Side-chain swaps in a nanobody against a Nocardioides DUF2695 protein

A loop tryptophan, with arginines close by, marks the modelled site on the target, a DUF2695 domain-containing protein from Nocardioides. Nothing here is measured in a lab: the structures and the effect of each swap are all computed.

Target sequence: MVEPSESECLLCFLRRAVAGDGCAHTWEHVLRFREARVPRAVGLEQRLLGVGARCDCTVLERGFWPARALWQRDLDTDELTEPTPWPGCAGVGATSARPCAHWVRRTRWDVPSGW

Starting nanobody: QVQLQESGGGLVQAGGSLRLSCAASGSISSYDDYGWYRQAPGKEREFVAGISGDGITFYADSVKGRFTISRDNAKNTVYLQMNSLKPEDTAVYYCAVDKIRPYPDDGIQVKVEEYWGQGTQVTVSS

This is the structural model for those sequences.
Amino acid sequence: MVEPSESECLLCFLRRAVAGDGCAHTWEHVLRFREARVPRAVGLEQRLLGVGARCDCTVLERGFWPARALWQRDLDTDELTEPTPWPGCAGVGATSARPCAHWVRRTRWDVPSGW
Amino acid sequence: QVQLQESGGGLVQAGGSLRLSCAASGSISSYDDYGWYRQAPGKEREFVAGISGDGITFYADSVKGRFTISRDNAKNTVYLQMNSLKPEDTAVYYCAVDKIRPYPDDGIQVKVEEYWGQGTQVTVSS
């Protein structure tokens, strides 16, 4: 069982919840976050559809990247990888569904070049 | 609702430079994403460069190191500096904008519309 923390943003919560409890390809974790943290944000699921998400795990897969500064270069493969371990949430307001500073919106283009 | 006007195209010798401009008017905000695309005769339109509302830049492999995209939010104008031009860069270049709507309560930013300019011809002679 994974529950959102008081200052944890939606995206950091989803990362933990999908890793710990998996994704049933529903909005289960998003709805848990909304009920616990932002019960009046009734448009949240609809907004997430707008970034291409269809379930909990696709929010991250299709909607957002970790901030570029957090990516790590693997010394063995010379490839950029997502941060491991995850540095945790940068924090958001108690009633906020906003992404924290550790996340950036994906665009329709591939991973940014020229960082 | 949004009009895009490209300029700066023309004829240039290989190895030369051009700077394209895309002036946007109408319902424009700093959140919007801009892209440059090109289409050579008989080929499909291809992505060249993009710049997001957050200022993150993207480039096609064929232009990395030679082209630079930038934007001036005060003028609602996006630029494509094209250096070391090759005959293969000959094409009609199009500016496009993806209109992004931020939603204050949840902070989610959604693409809601896209608009295209009419294009500007770039011809690189050998």
């Amino acid at each position: 069982m994974v529950e959102p923390s008081e200052s944890e943003c939606l995206l950091c919560f989803l990362r933990r919840a999908v890793a710990g409890d998996g994704c049933a390809h529903t909005w289960e974790h998003v709805l848990r976050f909304r009920e616990a943290r932002v019960p009046r944000a009734v448009g949240l699921e609809q907004r997430l559809l707008g970034v291409g998400a269809r379930c909990d795990c696709t929010v991250l897969e299709r909607g957002f990247w970790p901030a570029r500064a957090l990516w790590q270069r693997d010394l063995d493969t010379d490839e950029l990888t997502e941060p491991t371990p995850w540095p945790g949430c940068a924090g958001v307001g108690a009633t906020s569904a906003r992404p924290c500073a550790h996340w950036v919106r994906r665009t329709r283009w591939d991973v940014p070049s020229g960082w | 609702q949004v009009q895009l006007q490209e300029s700066g195209g023309g004829l240039v010798q290989a190895g030369g430079s051009l700077r394209l401009s895309c002036a946007a008017s109408g319902s424009i905000s700093s959140y919007d994403d801009y892209g440059w695309y090109r289409q050579a005769p008989g080929k499909e339109r291809e992505f060249v460069a993009g710049i997001s509302g957050d200022g993150i830049t993207f480039y096609a492999d064929s232009v990395k190191g030679r082209f630079t995209i930038s934007r001036d939010n005060a003028k609602n104008t996006v630029y494509l500096q094209m250096n070391s031009l090759k005959p293969e860069d000959t094409a009609v270049y199009y500016c496009a904008v993806d209109k992004i709507r931020p939603y204050p309560d949840d902070g989610i930013q959604v693409k809601v519309e896209e608009y295209w300019g009419q294009g500007t011809q770039v011809t690189v002679s050998s």

Numbering runs sequentially along each chain, without an antibody scheme. Target Trp109 meets binder Asp33, Tyr37, Phe47 and Phe58, while the binder's CDR3 loop reaches target Arg47, Arg105 and Arg108. Each step alters the current lead, initially the starting nanobody, and is compared with it. Swaps carry forward only when they improve on it.

Step 1 is K111Y in CDR3, where the lysine sits near the like charge of target Arg108. With K111Y, the binder is expected to bind far less tightly. No reliable complex emerges, so contacts cannot explain the loss; the ring may be too bulky here.

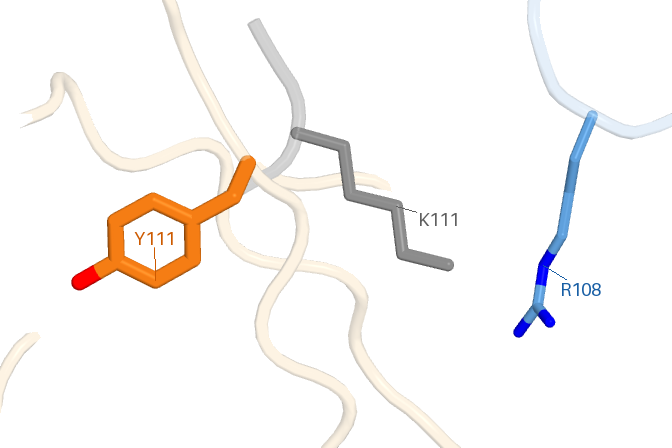
K111Y overlaid on the earlier pose near target Arg108, with the old side chain gray, the new one orange and the target blue. Throughout, dashed lines are the polar contacts of just the one model drawn; only those that persist from model to model count as bonds in the text.

Step 2 is F58I in CDR2, whose phenylalanine rests against target Trp109, Asp110, Val111 and Pro112. Predicted affinity after F58I is greatly reduced. The binder's placement becomes uncertain. A branched aliphatic side chain probably cannot cover this loop as a flat ring does.

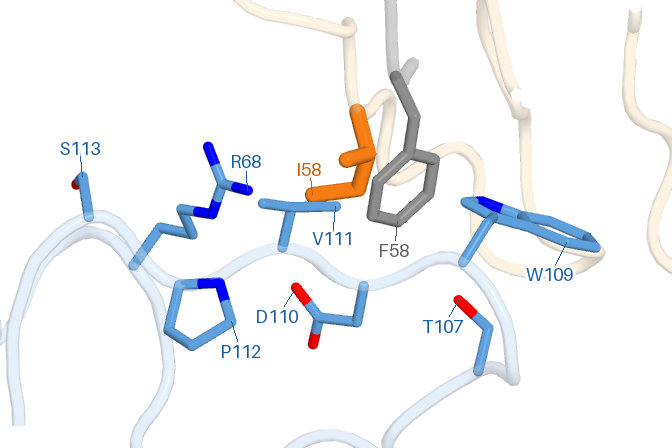
F58I beside target Trp109, Asp110, Val111 and Pro112.

Step 3, D98H, replaces a CDR3 aspartate that forms a salt bridge with target Arg108. The sequence containing D98H is predicted to bind much more loosely, with no dependable pose. Histidine is larger and mostly neutral, so it likely forfeits the charge pair.

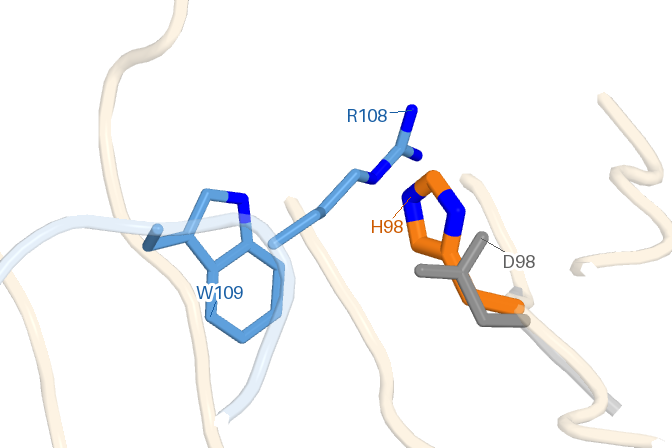
D98H overlaid on the earlier pose near target Arg108 and Trp109.

Step 4 is D33G in CDR1, where the aspartate pairs with target Arg105 and leans on Trp109. Applied to this binder, D33G yields a far looser binder in the prediction. The complex is unsettled, plausibly because glycine has no side chain to supply either contact.

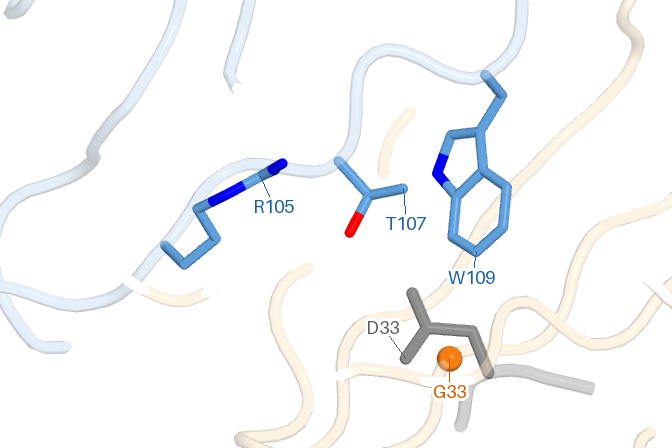
D33G with target Arg105, Thr107 and Trp109.

Step 5, K111P, returns to the binder lysine near target Arg108. The swap helps computed binding, and this variant becomes the current lead. Pro111 only grazes target Gly50, while binder Ile56 gains contact with target Val104. Removing the repulsion may help, but tyrosine removes it too, so proline's compact shape or its restraint on the loop probably matters.

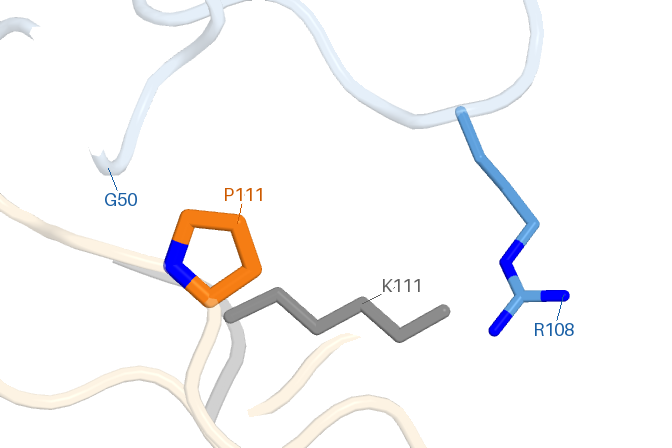
K111P with target Gly50 and Arg108.

Step 6 is D98Y+D106T, both in CDR3. Binder Asp98 pairs with target Arg108; binder Asp106 lies against target Leu44 and forms a salt bridge with Arg47. With both swaps, the binder is expected to bind much less tightly. No trustworthy pose remains. Losing the acids is a likely cause, though this step cannot divide the blame.

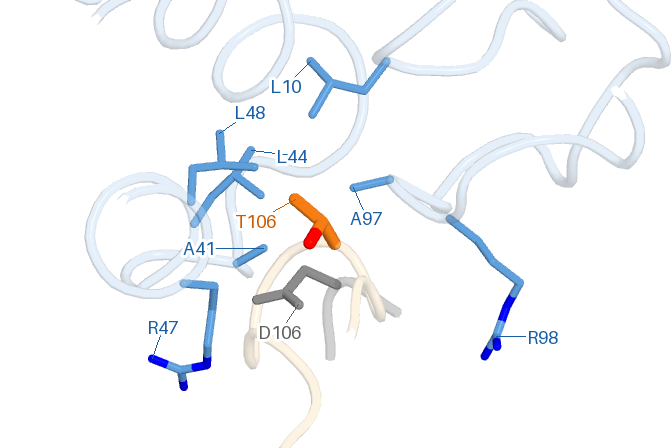
D106T overlaid on the earlier pose near target Leu44, Arg47, Ala97 and Arg98.

Step 7, D106I, changes only the aspartate facing target Leu44 and Arg47. Modelled affinity after D106I is sharply reduced, and the binder cannot be placed with confidence. Isoleucine and threonine are both uncharged and branch close to the backbone, which suggests that aspartate's charge or shape matters here.

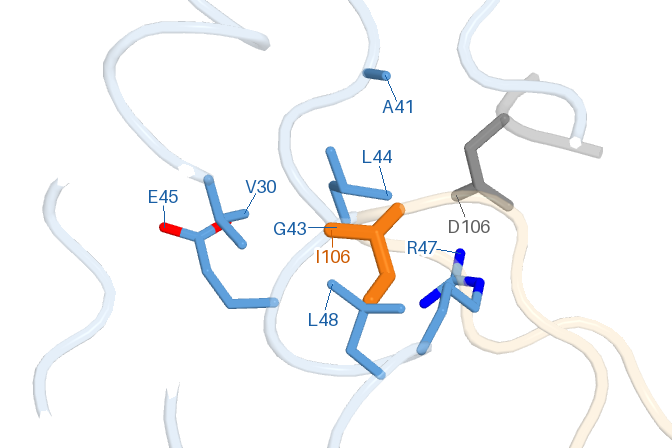
D106I overlaid on the earlier pose near target Ala41, Leu44 and Arg47.

Step 8 is Y34W+I100Y. Tyr34 in CDR1 brushes target Trp109, and Ile100 in CDR3 rests on target Arg105. This sequence is predicted to bind about as tightly as the current lead, which stays. Binder Trp34 remains peripheral, and Tyr100 keeps the packing and adds a hydrogen bond to target Arg105. Binder Ile56 loses target Val104, perhaps offsetting that gain.

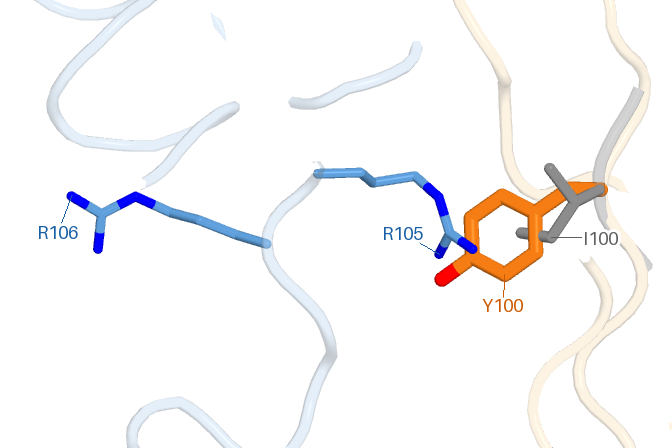
I100Y with target Arg105 and Arg106.

Step 9 is D54M in CDR2, where the aspartate just reaches target Val104. D54M yields a binder computed to be roughly equivalent to the current lead, and is set aside. Methionine finds no steady partner, so little appears to be lost or gained.

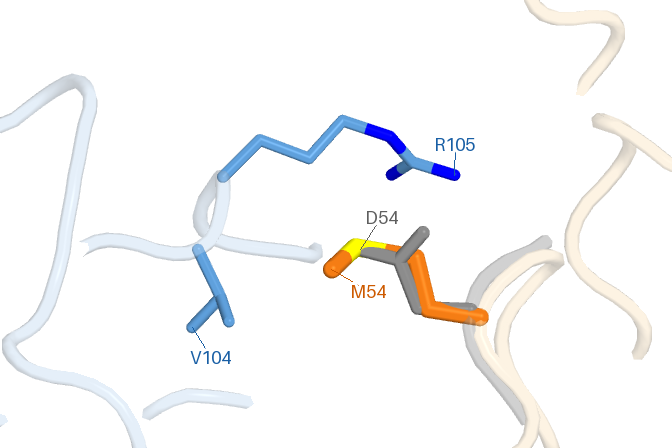
D54M near target Val104 and Arg105.

Step 10, Y103S, removes a CDR3 ring that lies against target Arg47. It neither clearly helps nor hurts predicted binding, and is not kept. Serine still touches that arginine and adds a hydrogen bond. Binder Asp105 and Asp106 gain target Ala41, and Asp106 makes a backbone hydrogen bond with target Ala97, while binder Ile108 loses target Arg47. These shifts may cancel out.

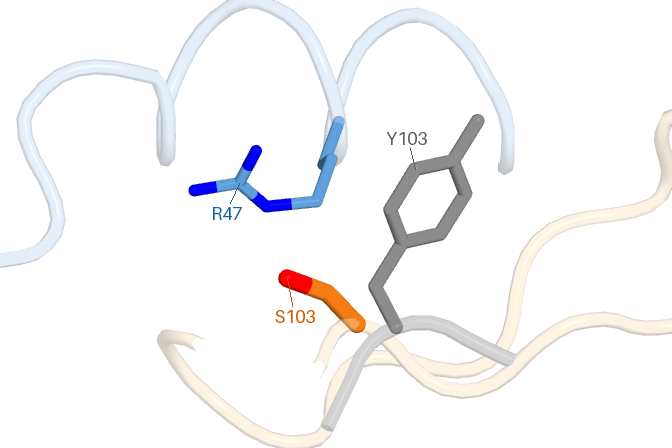
Y103S beside target Arg47.

Step 11 is Y34M+G50Y, at CDR1 and CDR2 positions that both lightly touch target Trp109. With this pair, the binder is expected to bind far less tightly. There is no reliable pose to inspect. A tyrosine in place of glycine may crowd the target tryptophan, but the methionine could also contribute.

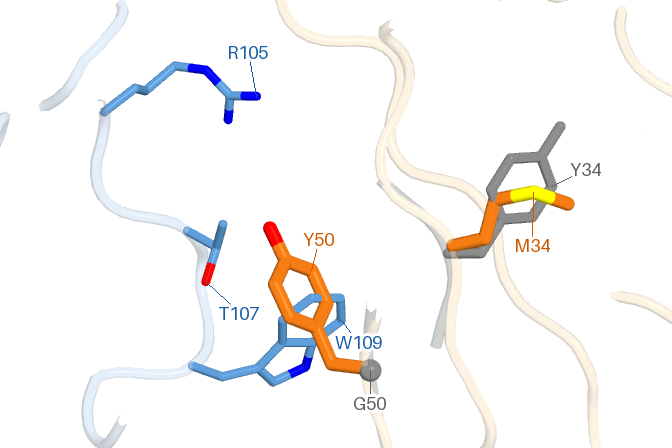
Y34M+G50Y overlaid on the earlier pose near target Arg105, Thr107 and Trp109.

Step 12 is I51L+G107W. Ile51 in CDR2 has marginal contact with target Trp109, as Gly107 in CDR3 does with target Arg98 and Pro99. Predicted affinity after the pair is greatly reduced, and the binding geometry is uncertain. Tryptophan might clash or disturb a turn that needs glycine, though neither swap is tested alone.

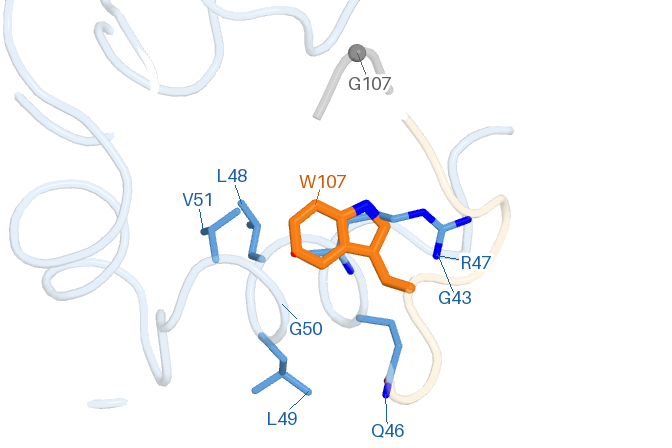
G107W overlaid on the earlier pose near target Gln46, Arg47 and Gly50.

Step 13 is G55R+F58Y in CDR2. Binder Gly55 has no steady target contact, and Phe58 now lies against target Thr107, Trp109, Val111 and Pro112. The sequence containing both is predicted to bind more tightly and becomes the current lead. Binder Arg55 finds no steady partner, while Tyr58 keeps the ring's contacts and adds a hydrogen bond to target Thr107. That bond is a plausible reason, but the swaps' effects are not separated.

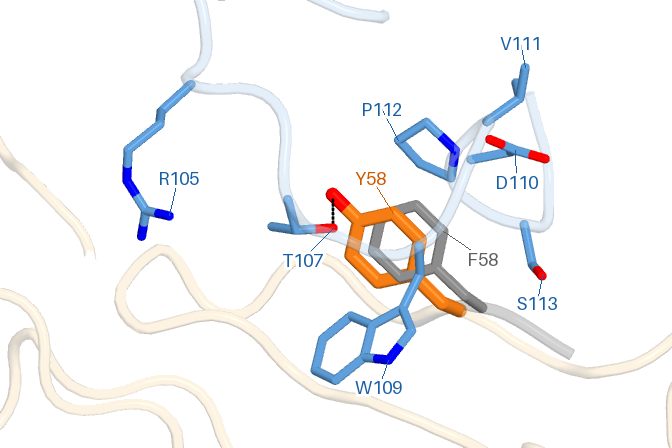
F58Y with target Thr107, Trp109, Val111 and Pro112.

Step 14, Y103E, revisits the binder tyrosine resting on target Arg47. Applied to the current lead, it yields a binder modelled as looser, and is dropped. Glutamate keeps the contact and adds a salt bridge, so the contacts do not explain the loss. Since serine is tolerated, the cost may lie in placing another acid near binder Asp105 and Asp106.

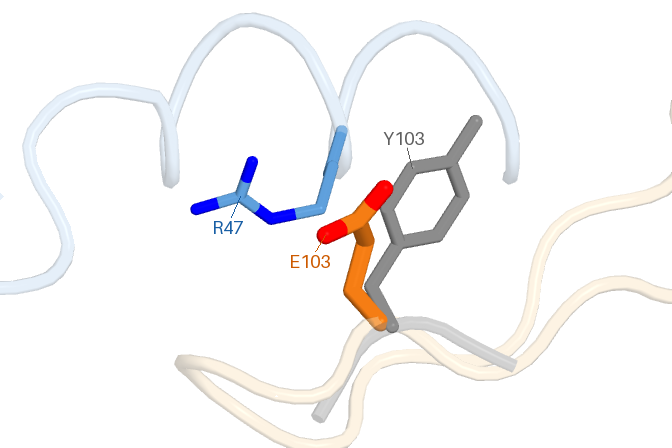
Y103E beside target Arg47.

Step 15 is D54E+P102E. In the current lead, neither Asp54 in CDR2 nor Pro102 in CDR3 has steady target contact. The pair helps predicted binding and is kept. Binder Glu54 rests on target Val104, binder Glu102 forms a salt bridge with target Arg98, and binder Tyr31 gains a backbone hydrogen bond to target Arg105. Longer reach and the new charge pair may both contribute.

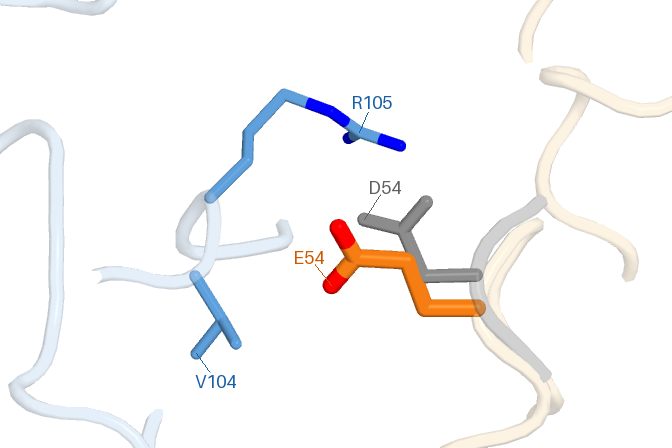
D54E with target Val104 and Arg105.

The best design overall carries D54E+G55R+F58Y+P102E+K111P. It is predicted to bind far more tightly than the starting nanobody, with a confidently modelled interface.

Final sequence: QVQLQESGGGLVQAGGSLRLSCAASGSISSYDDYGWYRQAPGKEREFVAGISGERITYYADSVKGRFTISRDNAKNTVYLQMNSLKPEDTAVYYCAVDKIREYPDDGIQVPVEEYWGQGTQVTVSS

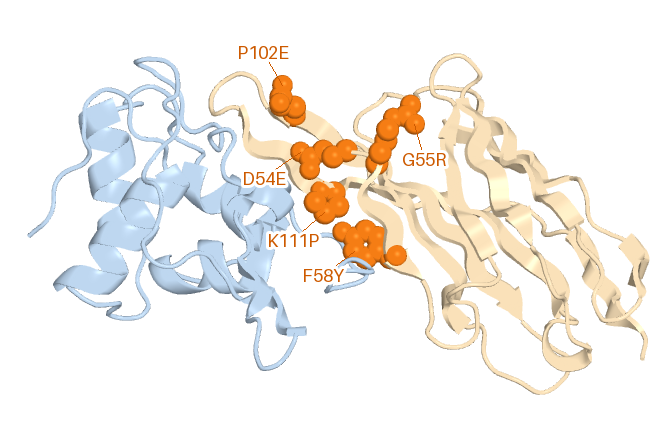
The whole final complex, with the target pale blue, the binder pale orange and the side chains that differ from the start as orange spheres.

The predictions favor a binder that meets this target's arginines with well-placed acids. Binder Asp33 pairs with target Arg105, Asp98 with target Arg108, and Asp106 with target Arg47, and replacing any one brings a large predicted loss. Binder Glu102, introduced together with Glu54, extends the pattern to target Arg98. An extra salt bridge is no guarantee, however: binder position 103 does better with neutral tyrosine or serine than with glutamate.

Around target Trp109, the predictions favor an aromatic ring at binder position 58, with tyrosine also able to hydrogen bond to target Thr107. Framework Tyr37 and Phe47 contact the tryptophan too, though neither is varied. At binder position 111, compact proline is preferred to lysine. The changes to avoid are removing the anchoring aspartates, trading the ring at 58 for isoleucine, placing tyrosine at 111 and, on the weaker evidence of paired swaps, replacing binder Gly50 or Gly107 with a large aromatic side chain.